The target is 16S rRNA (guanine(966)-N(2))-methyltransferase RsmD from a Halanaerobiaceae bacterium.

Target sequence: MRIIAGEAKGRKLKSIKVTSTRPTPDRIKESVFNIISPYLPVDKGLDLFAGFGGMGIEALSRGVRFFTFVERDFRNCRIIKENLGLAGFQDRALVRKEDVREFLLQSEEKYDLIFLDPPYREGLVGDTIKLIIEGEILNEDGIIVAEYEKELEPAVPPGTELLTERHYGDTGISVFKKEE

Starting binder: QEIDEEKLSPKEREILDKLYEEFNKKFGGVQYPPNGNDEEVKEWNAVDEYMLKEMREALEKAKQ

All structures and binding outcomes here are computer predictions, not measurements.

What does D48E do, where the binder's second helix forms a salt bridge with the target's R78? The modelled interface improves. E48 keeps the bridge and also meets the target's F74, so the longer side chain probably adds contact without sacrificing charge. This variant becomes the template, the design on which further edits are made.

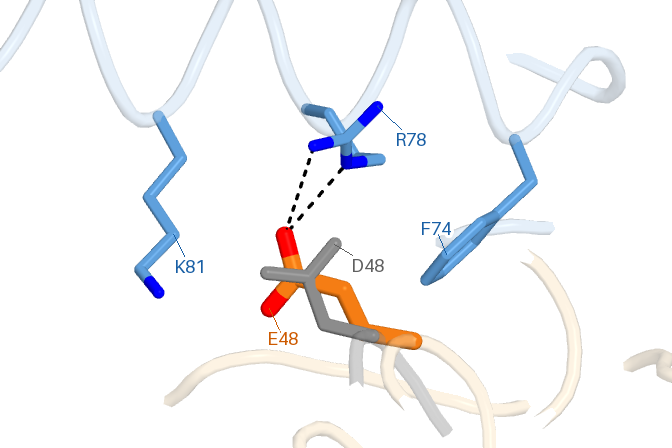
D48E beside the target's F74, R78 and K81, with the old side chain gray, the new one orange and target residues blue. The close-ups each come from a single predicted structure, whose polar contacts are dashed; the text goes by what most predictions agree on, which may be fewer bonds.

How does Y32L fare, given that this strand tyrosine rests against the target's K81 and pairs its backbone with target V95? It is predicted to impair binding severely, leaving no reliable bound arrangement. Leucine can make the same backbone hydrogen bonds, so the loss of the broad aromatic ring is the likely cause.

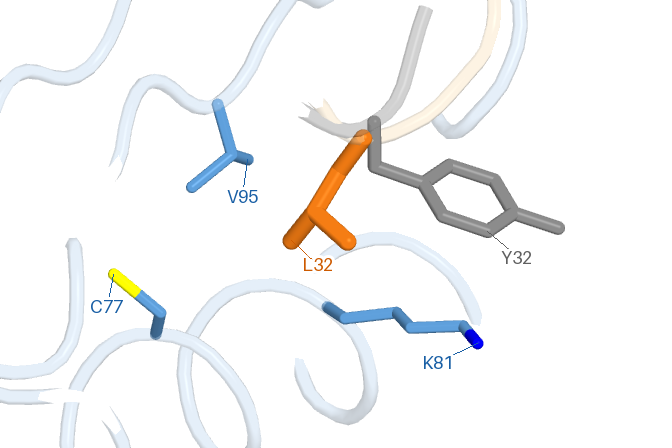
Y32L with the target's C77, K81 and V95.

What about E6F, F27K, N45Y and V47E together? E6 and N45 graze the target's S15 and K81, F27's backbone hydrogen-bonds to its K97, and V47 lies against its F74. The variant is expected to be a weaker binder. F6 gains contact with target K14, S15 and I16, but E47 leaves F74. Backbone bonds to K97 from binder positions 24, 27 and 29 disappear, while one forms from K26. These losses may outweigh the gains, though no single edit can be blamed.

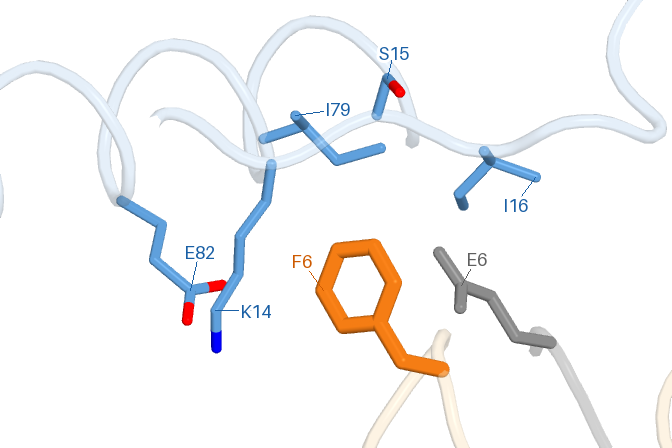
E6F with the target's K14, S15, I16, I79 and E82.

What follows from E6Q, R13L, P34V and E48Y? E6 and R13 contribute little contact, whereas loop residue P34 sits against the target's F66, D91, A93 and L94, and E48 bridges to its R78. The modelled interface deteriorates sharply, with no dependable placement. Losing the acid or the rigid proline could each be responsible.

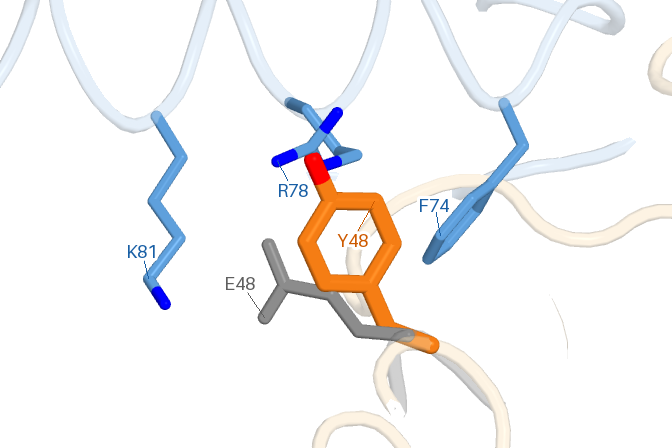
E48Y laid onto the earlier design's pose, with the target's F74, R78 and K81.

How does the complex respond to K26E, Q31D, P34Y and D38P? K26 and D38 have no lasting target contact, Q31 touches the target's L94 and hydrogen-bonds to its R96, and P34 occupies the patch by its F66. The set is predicted to destabilize the complex greatly, and the binder's position becomes uncertain. Tyrosine may be too bulky for the proline's site, or aspartate too short to cover L94.

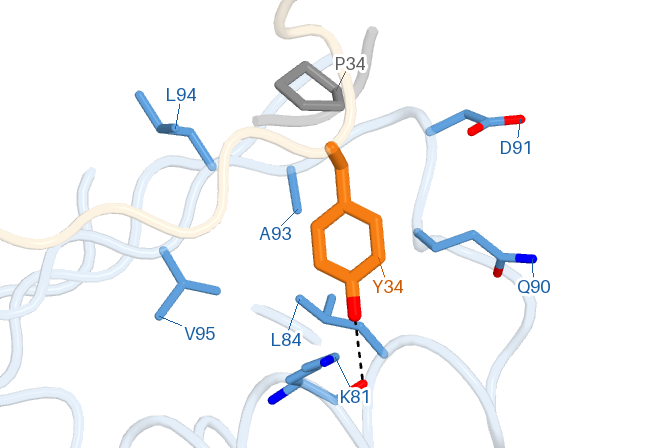
P34Y with target residues including D91, A93 and L94.

What happens with V47R alone, at the second-helix valine touching the target's F74? It is expected to hurt badly, and no convincing complex emerges. A compact hydrophobic group probably suits this aromatic neighbor better than a long, charged one, particularly with the target's positive R78 nearby.

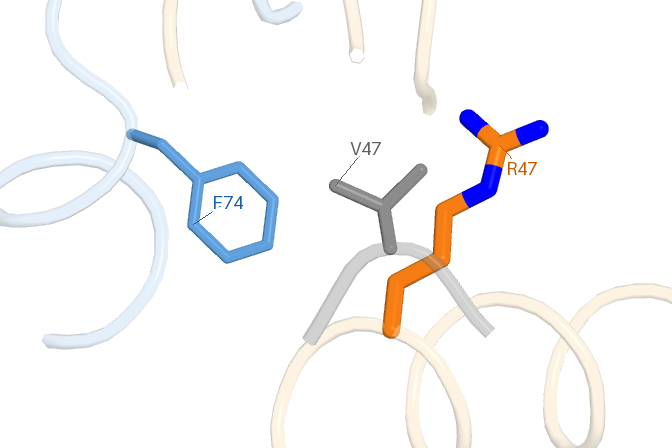
V47R beside the target's F74.

Where do Y20R, Q31I, W44P and N45L lead? In the first helix, Y20 lies along the target's R75 and hydrogen-bonds to its R78. Q31 bonds to target R96, W44 covers target F74, C77, K81 and V95, and N45 is peripheral. A far weaker binder is expected, with no settled position. Proline removes a large ring and may distort the helix, while R20 would face positive charges, but these effects cannot be separated.

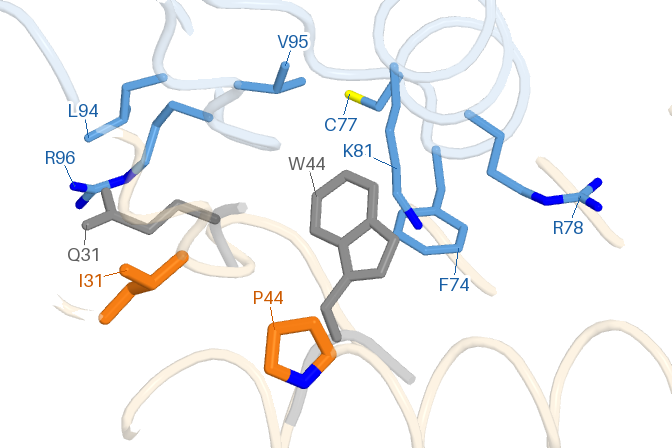
W44P and Q31I laid onto the earlier design's pose, with target residues including F74, C77, L94 and R96.

What is the effect of Q31E, where the strand glutamine contacts the target's L94 and hydrogen-bonds to its R96? Predicted binding is essentially unchanged, so the template stays. E31 keeps both neighbors and forms a salt bridge with R96, while binder N35 meets target D91. The bridge may be worth little more than the hydrogen bond, since charged groups are costly to pull from water.

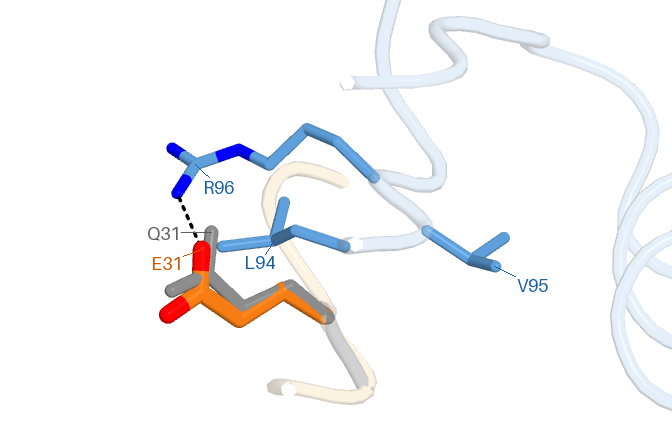
Q31E with the target's L94, V95 and R96.

What comes of E6Y, D17Q, G28D and W44Y? E6 and G28 only skim the target, D17 forms a salt bridge with its R75, and W44 spans its F74, C77, K81 and V95. The edits are predicted to impair binding heavily, and no trustworthy pose remains. Neutralizing D17, shrinking the ring at 44 and restricting the glycine loop are all plausible causes.

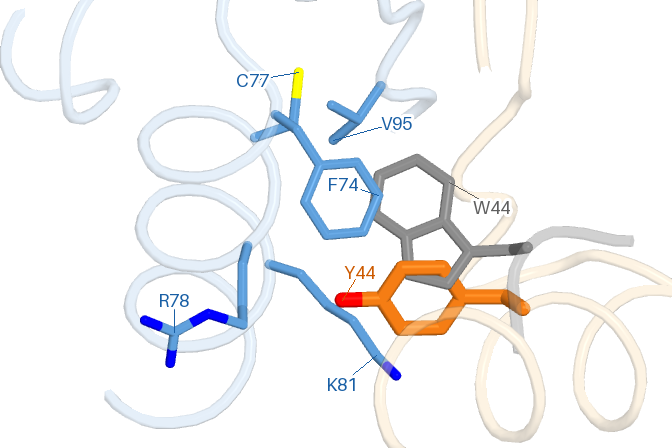
W44Y with the target's F74, C77, R78, K81 and V95.

How do F27M, Q31E, N45E and E48K play out? F27, Q31 and E48 engage the target's K97, R96 and R78 respectively, while N45 brushes its K81. The modelled interface deteriorates drastically and loses any clear arrangement. Q31E is neutral alone, so suspicion falls on the others, especially E48K, which would turn attraction to R78 into repulsion.

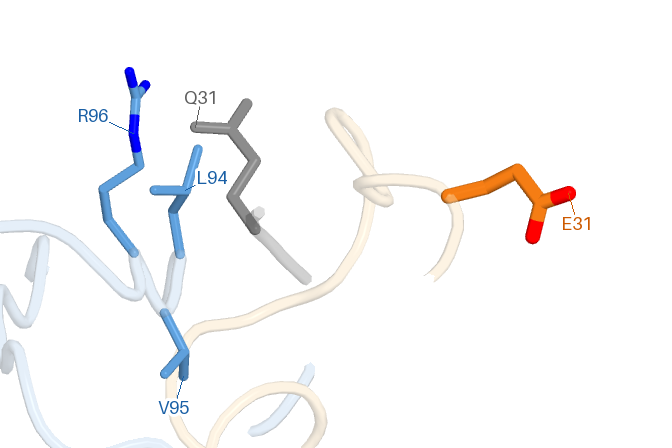
Q31E laid onto the earlier design's pose, with the target's L94, V95 and R96.

And E21K, Q31E, N45I and E48D? E21 makes no regular contact, N45 lightly touches the target's K81, and Q31 and E48 hold its R96 and R78. The combination is expected to hurt greatly, leaving the binder without a credible position. Returning to D48 undoes an earlier gain, but the starting design has that residue too, and the contacts do not explain so large a drop.

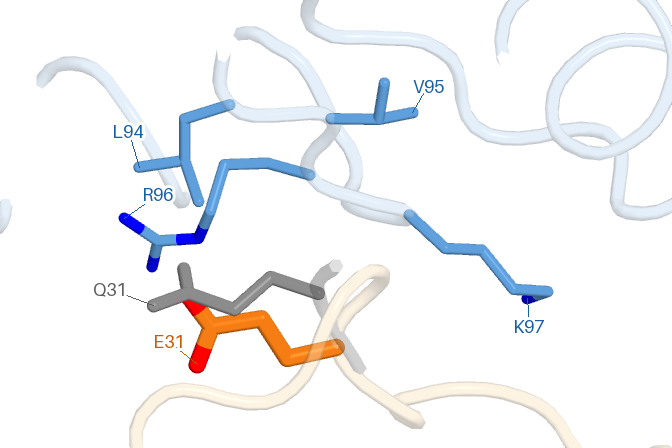
Q31E with the target's L94, V95, R96 and K97.

What results from R13Y, V30A, Y32V and E48R? R13 has no consistent partner, V30 and Y32 pair their backbones with the target's K97 and V95, and E48 bridges to its R78. The complex is predicted to be strongly destabilized, with no well-defined pose. Losing the ring at 32 is already costly with leucine, and opposing R78 with another arginine probably adds to the damage.

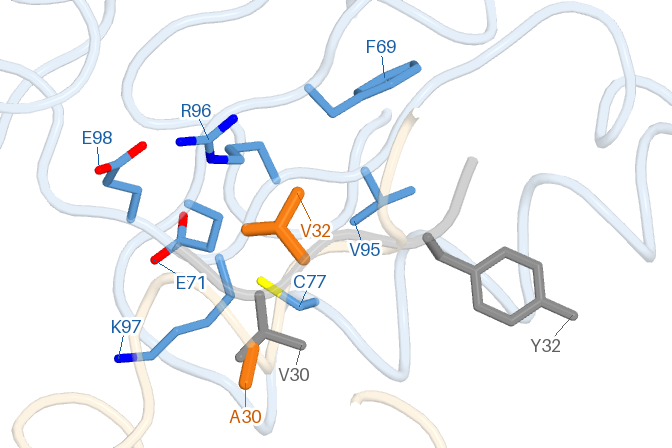
Y32V and V30A laid onto the earlier design's pose, with target residues including C77, V95 and K97.

What does G29K change, at a loop glycine whose backbone hydrogen-bonds to the target's K97? It is predicted to improve binding and becomes the template. K29 forms a salt bridge with target E98 and a hydrogen bond to target Q106, while binder V30 settles against target F74 and K97, although E48 slips off F74. The lysine probably helps by reaching surface that glycine cannot.

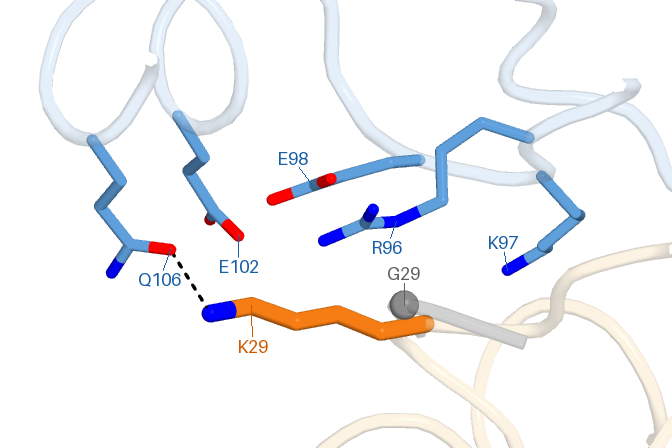
G29K with the target's R96, K97, E98, E102 and Q106.

How does the template take E2D, K29F, Y32W and W44F? E2 has no steady partner, K29 holds the target's E98 and Q106, Y32 lies against its K81, and W44 covers the patch around its F74 and C77. The modelled interface deteriorates. D2 bridges to target R78 but sits near the like-charged E82, and F29 touches target R96 and E98 without the lysine's polar bonds. W32 spreads over much of W44's former site, while F44 loses contact. The new tryptophan may only be replacing what the old one supplied.

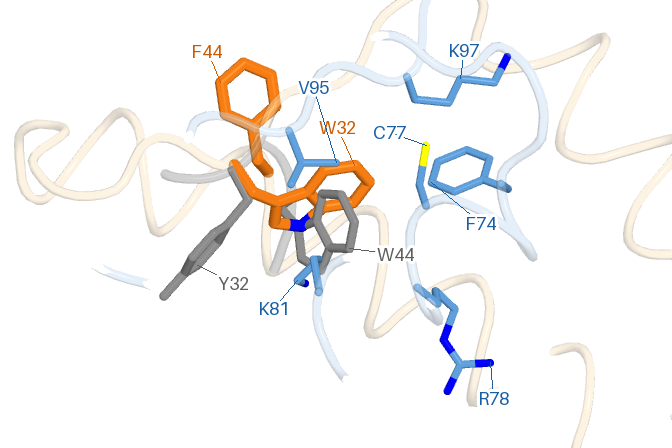
Y32W and W44F with the target's F74, C77, R78, K81, V95 and K97.

What do G28P, Q31E, P33G and D38S bring? G28 skims the target's K97 and E98, Q31 bonds to its R96, P33 rests on its L94, and D38 grazes R96. A stronger binder is expected, and all these edits are kept. E31 bridges to R96, P28 and G33 touch only lightly, and S38 makes no lasting contact. Binder Y20 gains target F74 and P34 gains target F66, while K29 loses its polar bonds and approaches the like-charged R96. Since Q31E alone changes little, altered flexibility on either side of the strand may be what helps, but no edit can be credited individually.

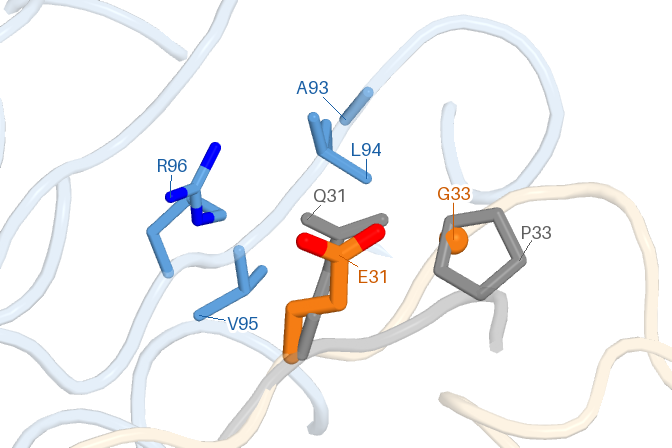
Q31E and P33G with the target's A93, L94, V95 and R96.

This variant is the best overall, carrying G28P, G29K, Q31E, P33G, D38S and D48E, and is predicted to bind far better than the starting design.

Final binder: QEIDEEKLSPKEREILDKLYEEFNKKFPKVEYGPNGNSEEVKEWNAVEEYMLKEMREALEKAKQ

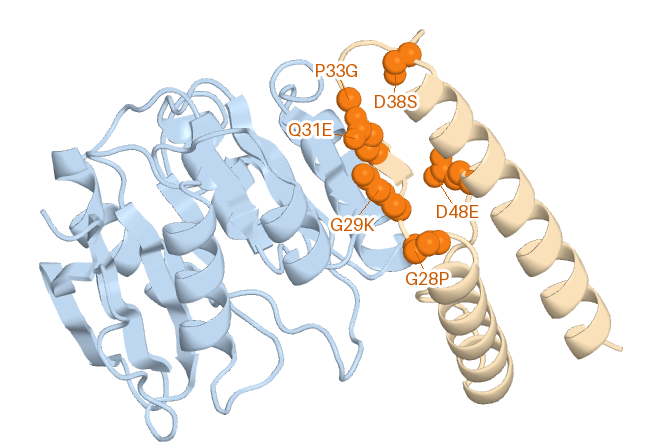
The final complex, with the target pale blue, the binder pale orange and side chains that differ from the start as orange spheres.

The predictions favor a binder whose strand, at V30 and Y32, pairs with the target's backbone at K97 and V95, with binder N24 hydrogen-bonding to target D73 and K97. Around the target's F74 they favor hydrophobic cover from Y20, V30, W44, V47 and M51. Position 32 appears to need a large aromatic ring and 47 a compact nonpolar side chain. W44 and P34 seem worth keeping, though they are changed only alongside other edits.

The target's arginines are met by binder acids: E5 and D17 at R75, and E48, preferred over aspartate, at R78. Glutamine and glutamate serve about equally at 31, and lysine is favored over glycine at 29, although its salt bridge appears dispensable. The changes to avoid are charge at 47, aliphatic replacements at 32 and, less certainly, positive residues facing R78 or smaller side chains at 44.